Scientist: The target is a quinolone resistance protein from Planococcaceae, possibly just one domain of it: MPKIIEPSQHYLTTFENEEIMLEEIEANSLLKGCQIDCRFGTRQLNEVKFENCVFLTDDFTNMEFLDVIFAKCDLSNCNFAESVFYRVKFDTCKLIGSSFFRTQLKNVELLDCLLNYGTFSESKMNAVAFKDGQLNESTLQDVKLTQVTFQGMELNAADFSDTNLKGIDLSSCYFEQINLDPTLAKGLSIRHDQATAIVAILGINIQ

The starting design is a 78-residue minibinder: SAEERARAAARKLAPILRFWRNFSKEQRKLVFEIQKFYFQGLEGNEELRQKYIAEARRLREEDPRRAAAFDEILEILR

In silico complex, binder last:
């Protein structure tokens, strides 16, 4: 596990069961069970925790998330494209079909998250941990992986084509099928029983 | 449901994502917009669909070497 710098958690204000505009959220805020909407767009969130919130907006493009925690949130089919994440945690979130296209992630933990059918294509990751979640049928094409771990992840039919996997360890993960470039897999670690899925990429029949 | 929409969108787009390395930066932007179109449930918006069809046809004409990839895009948008 890489050392992940956790988000700062010094909350000065708590909102409970309120309707709040995203652009009105002050730094150091804890939001519990709130409905979050967005009227004019916002570019930054700083030291904010969303706990069990409902999001009425799905456009999180071109944003900066600094010291942010999403806990038990449904962020499915949300668009985070071109956003920057510094010290962010997604804890037990639904992110099904969500896009992290062309994002930058540094010190990010995705714990117990459902990320199926989504994308991280063309993202840059530095000190990122995926743990105990699902990335089935997701795309991670052309991703720069620096100090990135996948622990206990479901990765069935995940697509790592054009992504350099040197130093990546998938031996704690689960997949029957996976897509990757063998020429970029030098230094990848797998379990013995995962080898058939890798060989199948070459079109070799295994009886 | 949100999961059913995401699954259907992902599987619908899979054929064009195999051309990912072959697309230029502008072409990848169009692919991303089409991905957004299906993942956000906008496929009933006929005006937006025609906009993407027109853009795909324009890019196809500008880059005949990638015509097969754009033919897949146009098929998906039908």

How does it sit?

Colleague: All the structures and binding effects here are computed, not measured. Two binder helices lie across the target's loops. On helix 1, E3 and A6 rest against target I96, while A6, R7 and A10 gather around target Y117. Binder W20 lies against target F101, E122 and Q141, and R11 and R21 form salt bridges with target E137 and D162, respectively. On helix 2, R28 pairs with target E122 and D142, F32 contacts target A81 and F101, and F39 meets target G97 and Y117.

Scientist: What does F39->L do on helix 2?

Colleague: Predicted binding is reduced. The ring lies against target G97 and Y117, whereas leucine only grazes target N77 and G97. Binder R21 also loses its salt bridge with target D162. Leucine seems to give up the ring's packing without a useful replacement.

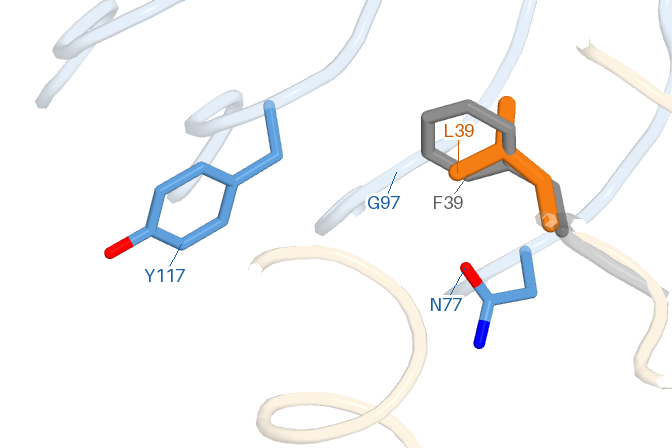
F39->L near target N77, G97 and Y117, with the old side chain gray, the new one orange and target residues blue. These views use one predicted model apiece and draw its polar contacts as dashes; the text goes by what most predictions agree on, which may be fewer bonds.

Scientist: What about R11->Y together with W20->R, both on helix 1?

Colleague: That candidate comes out far behind in the prediction. It has no reliable placement, so its new contacts are unknown. The mutations remove the charge that pairs with target E137 and the large ring against target F101, E122 and Q141. Either loss could matter, and their effects can't be separated.

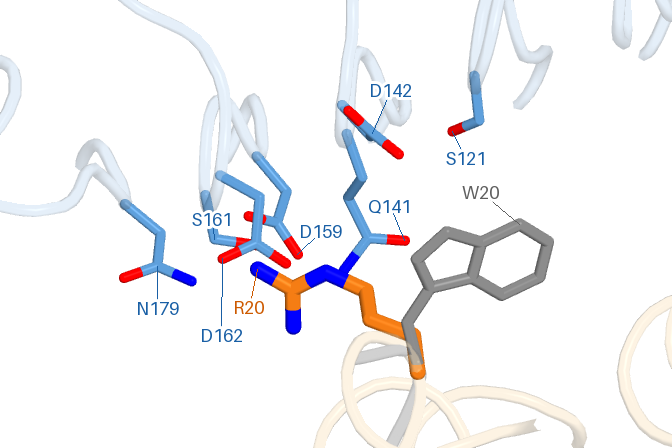
W20->R laid onto the earlier design's pose, near target S121, Q141, D142 and D162.

Scientist: And W20->Q with Q40->G?

Colleague: The modelled interaction gets much weaker, again with no trustworthy pose. Binder Q40 only brushes target D58, N77 and N79, so the lost tryptophan is the more obvious suspect. But glycine can destabilize a helix, and neither candidate changes W20 alone.

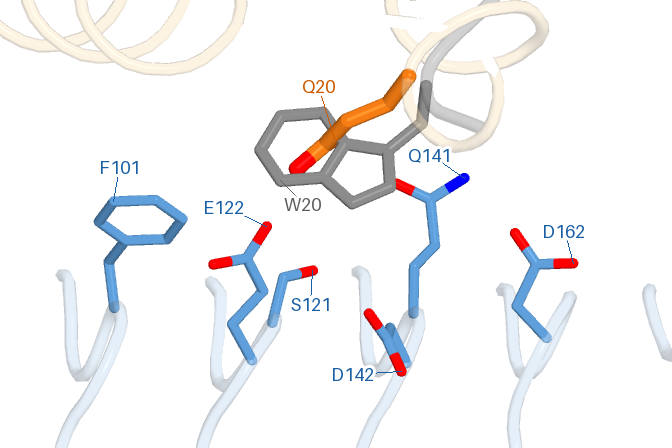
W20->Q laid onto the earlier design's pose, near target F101, E122 and Q141.

Scientist: How does A6->S fare on helix 1?

Colleague: Predicted binding is greatly reduced, and the starting design remains the running best. Alanine's methyl group sits against target I96 and Y117, while the serine version can't be placed with confidence. A hydroxyl is probably costly to bury there without a hydrogen-bond partner, and serine also favors helices less.

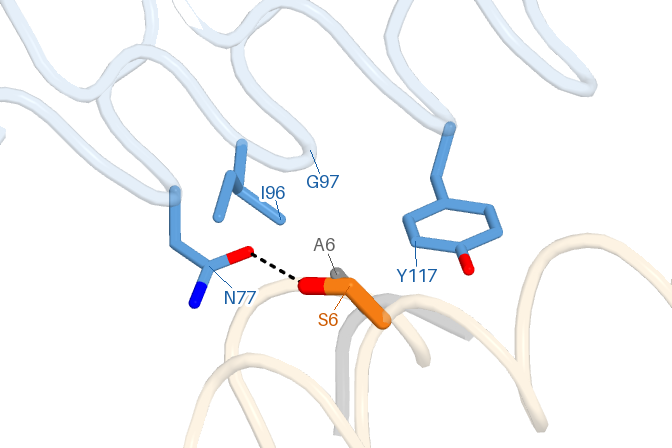
A6->S beside target N77, I96, G97 and Y117.

Scientist: What happens with F39->V?

Colleague: The modelled interface improves, making this the running best. Valine trades the ring's contacts with target G97 and Y117 for packing and a backbone hydrogen bond with target N77. Binder W20 also gains contacts with target S121, D142 and D162. Since leucine falls behind, merely removing the ring isn't enough; valine's shorter, branched shape may let the helix settle closer.

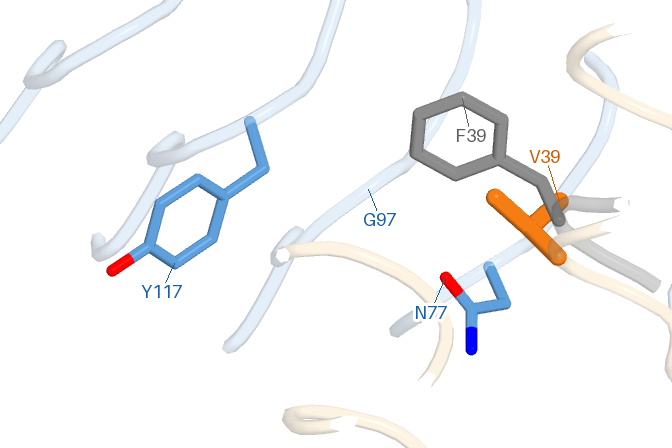
F39->V beside target N77, G97 and Y117.

Scientist: With V39 in place, what does Q40->M do next door?

Colleague: Predicted binding is essentially unchanged, so Q40 stays. Glutamine skims target D58, N77 and N79, and methionine rests against D58. Laying a nonpolar chain against an acidic residue apparently adds little.

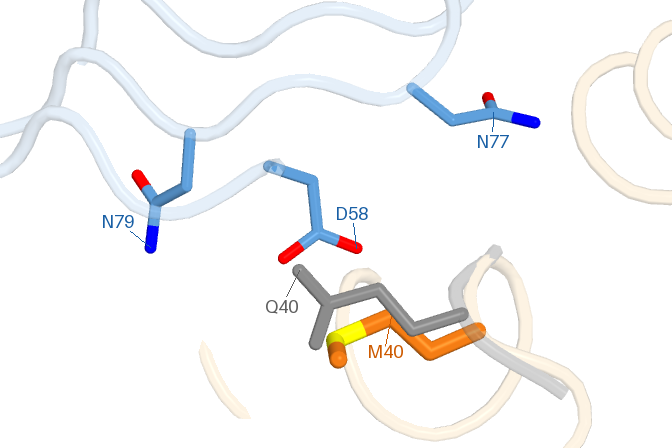
Q40->M beside target D58, N77 and N79.

Scientist: And R28->I, on the same helix?

Colleague: The modelled interface deteriorates sharply. Isoleucine touches target F101 but can't replace arginine's salt bridges with target E122 and D142. The binder shifts: its F23 and K25 pick up target R102 and E82, respectively, while its A2 loses target N77 and its A6 leaves target I96 and Y117. That suggests the charge pairing helps hold the whole binder in register.

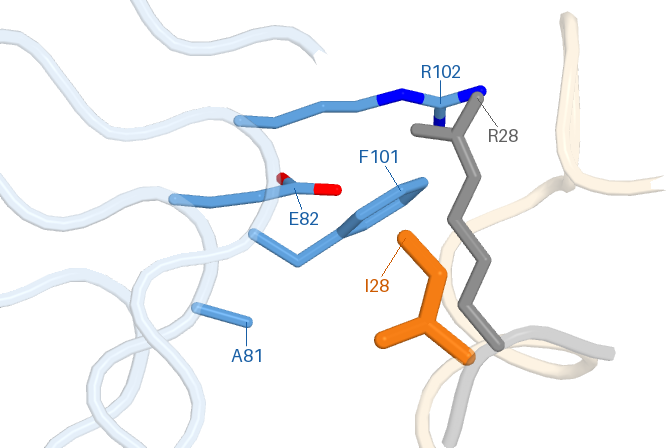
R28->I with the old binder laid onto the new pose, near target A81, E82, F101 and R102.

Scientist: What does A6->S do in the design carrying V39?

Colleague: It comes out far behind in the prediction. As before, no dependable pose emerges once serine replaces the methyl against target I96 and Y117. Getting this result in both backgrounds supports the idea that the spot tolerates polarity poorly.

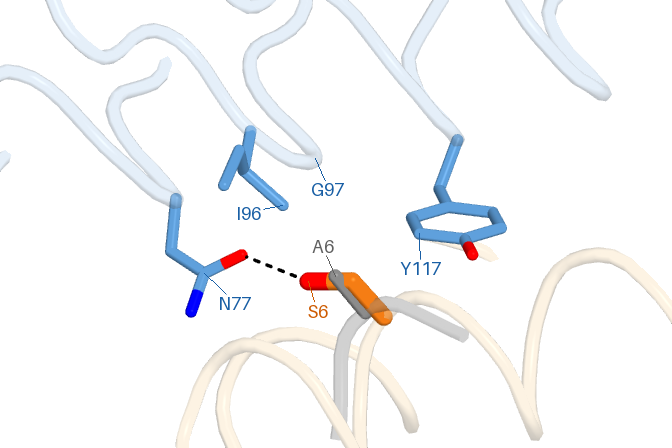
A6->S among target N77, I96, G97 and Y117.

Scientist: How about A10->T, one turn along helix 1?

Colleague: The modelled interaction gets weaker, so A10 stays. Threonine keeps alanine's contact with target Y117 and adds a hydrogen bond to its backbone. Meanwhile, binder Q35 loses its own bond to that backbone, and binder W20 loses target D142 and D162. The new bond may simply displace an old one, using a residue less suited to a helix.

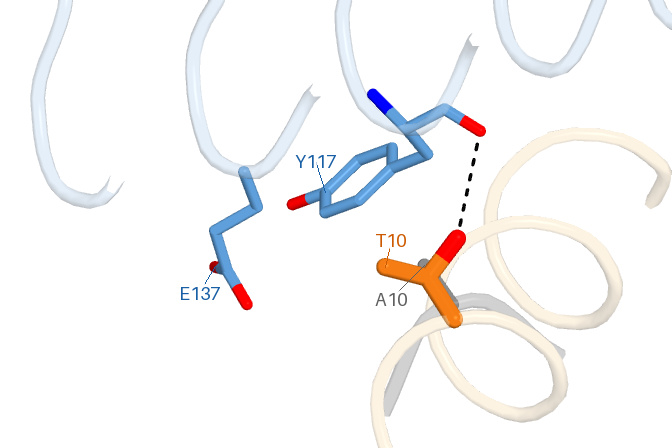
A10->T beside target Y117 and E137.

Scientist: What comes of F32->H on helix 2?

Colleague: Predicted binding is improved, and H32 joins V39 in the running best. Just before this mutation, phenylalanine lies against target F101, T119 and S121. Histidine keeps F101, and both contacts and hydrogen-bonds to target S99. A polar ring plausibly suits a site with an aromatic group beside a hydroxyl. The same W20 and Q35 contacts disappear as with A10->T, so those losses alone don't explain that earlier result.

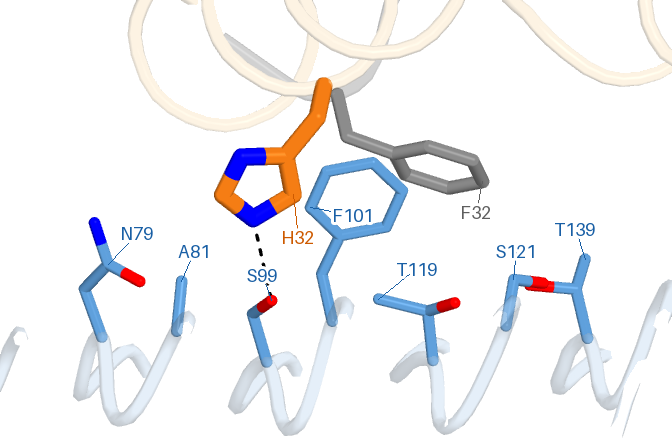
F32->H near target S99, F101, T119 and S121.

Scientist: What if that position changes again, H32->D?

Colleague: This candidate comes out behind in the prediction. Aspartate retains the hydrogen bond to target S99 and the contact with F101, but no longer packs against S99. Binder K36 gains a hydrogen bond to target N79, which evidently doesn't compensate. Smaller size or a partly buried charge could be responsible.

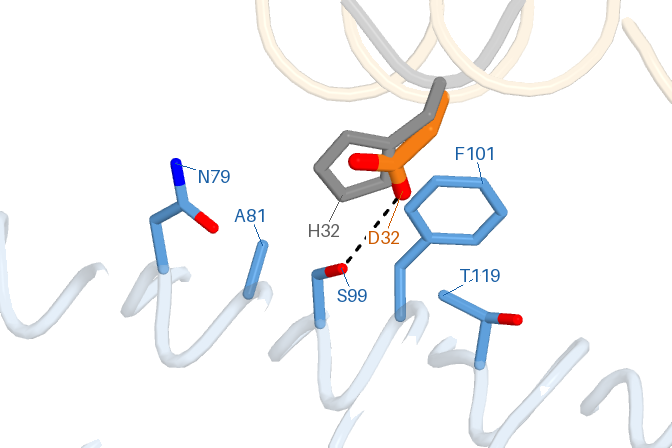
H32->D near target N79, S99 and F101.

Scientist: And H32->N?

Colleague: Predicted binding is reduced here too, and histidine stays. Asparagine likewise bonds to target S99 and touches F101, without histidine's packing against S99. Because it is neutral, charge can't explain both results. The likelier lesson is that histidine supplies a ring's packing and a hydrogen bond together.

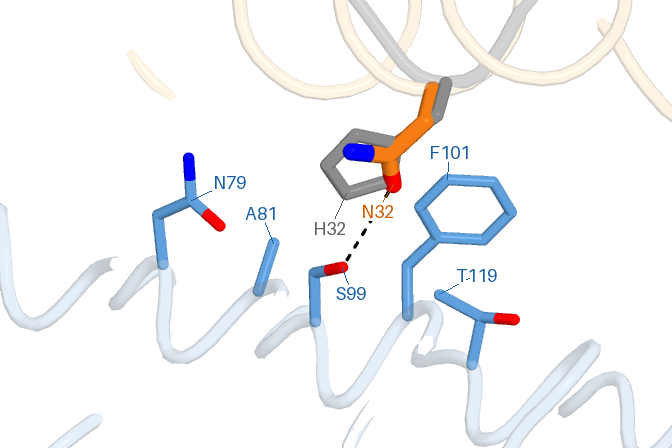
H32->N near target A81, S99 and F101.

Scientist: On helix 1, what does R21->K do?

Colleague: The modelled interaction stays about level, and R21 is kept. Arginine forms salt bridges with target D162 and D181, while lysine makes only glancing contact with D162. The contacts don't explain why so little changes, though the retained positive charge may be enough near this acidic patch.

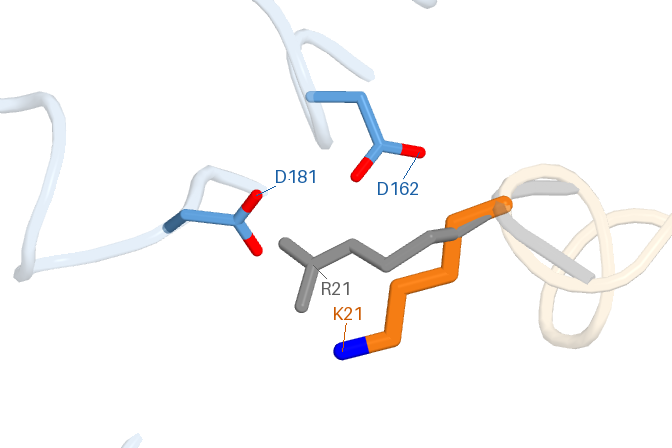
R21->K beside target D162 and D181.

Scientist: How does K36->M fare on helix 2?

Colleague: The modelled interaction gets stronger, and M36 enters the running best. Lysine leans on target N79, whereas methionine covers both N79 and S99. Binder Q40 also gains hydrogen bonds to the backbone of target D58 and N77. A flexible, uncharged chain may fit this neutral patch more easily than one whose charged tip prefers water.

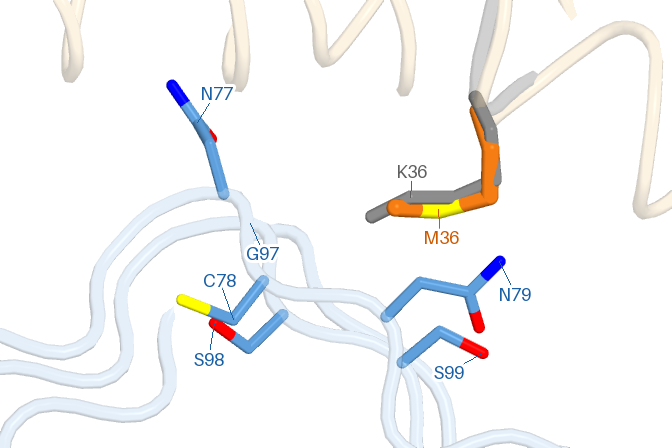
K36->M near target N77, N79, G97 and S99.

Scientist: What about Q35->F together with R66->N?

Colleague: The pair comes out ahead in the prediction, and both are carried forward. On helix 2, Q35 by now hardly reaches target Y117, while phenylalanine settles against target T119. Binder L17 also gains contact with target T139. Position 66, in a binder loop, has no consistent target contact as either residue. The ring's packing is a plausible explanation, but no candidate isolates either mutation.

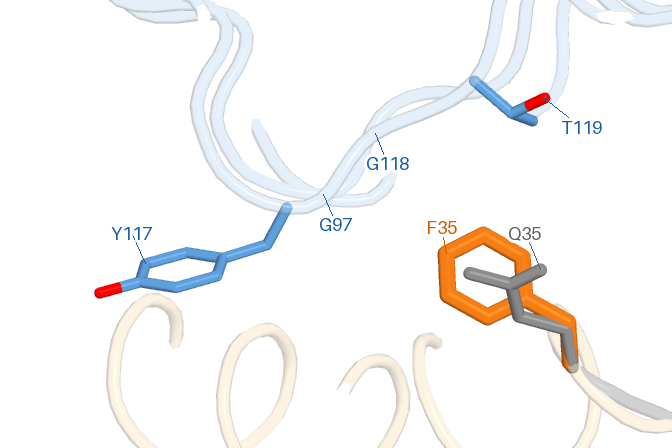
Q35->F beside target G97, Y117, G118 and T119.

Scientist: And A6->L on helix 1?

Colleague: The modelled interface deteriorates greatly, so alanine stays. Leucine still touches target I96 and Y117 and adds G97. However, binder E3 moves from target I96 to Y117, and binder A2 and V39 both lose their backbone hydrogen bonds with target N77. The extra bulk probably wedges this end of the binder away. Together with serine, that points to a need for something both small and nonpolar.

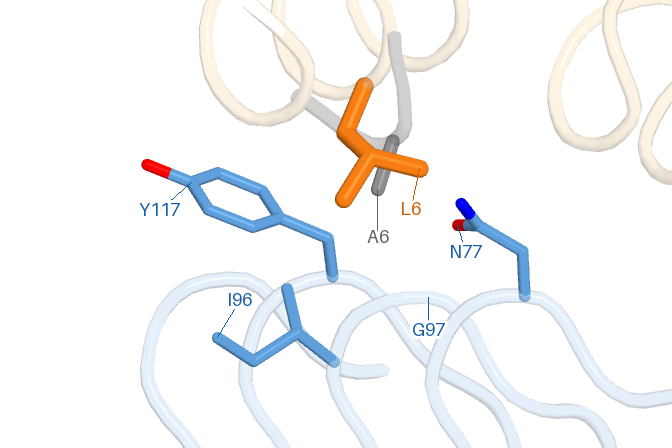
A6->L beside target N77, I96, G97 and Y117.

Scientist: Which design is the best overall?

Colleague: The one carrying F32->H, Q35->F, K36->M, F39->V and R66->N, which comes out far ahead of the start in the prediction and has a confidently modelled interface. Its sequence is: SAEERARAAARKLAPILRFWRNFSKEQRKLVHEIFMFYVQGLEGNEELRQKYIAEARRLREEDPRNAAAFDEILEILR

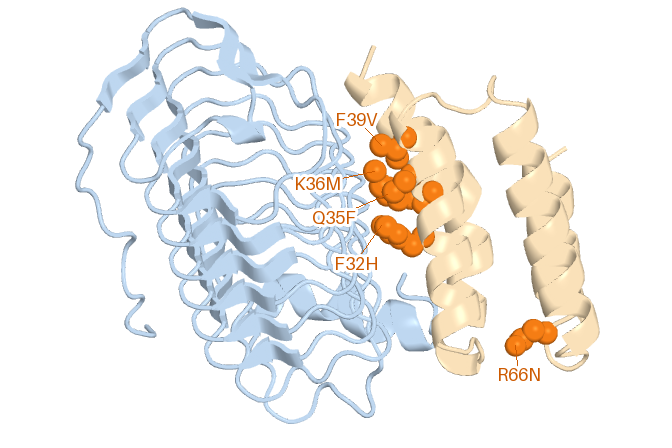
The whole final complex, with the target pale blue, the binder pale orange and side chains that differ from the start as orange spheres.

Scientist: So what does this target want from a binder?

Colleague: On helix 1, the predictions favor alanine at position 6, against target I96 and Y117, and at position 10, against Y117. They support keeping W20 against target F101, E122 and Q141, and R11 near target E137, although those are only changed in paired mutations. Binder position 21 accepts either arginine or lysine.

On helix 2, they favor arginine at 28 for target E122 and D142, a hydrogen-bonding ring at 32 for target S99 and F101, methionine at 36 over target N79 and S99, and compact valine at 39 against target N77. Phenylalanine at 35, against target T119, is favored in company with binder N66.

The predictions argue most strongly against polarity or bulk at binder position 6 and against losing the salt bridges at 28. They also disfavor threonine at 10, small polar residues at 32 and leucine at 39. An added local contact isn't sufficient by itself, so judge each side chain by how both helices sit afterwards.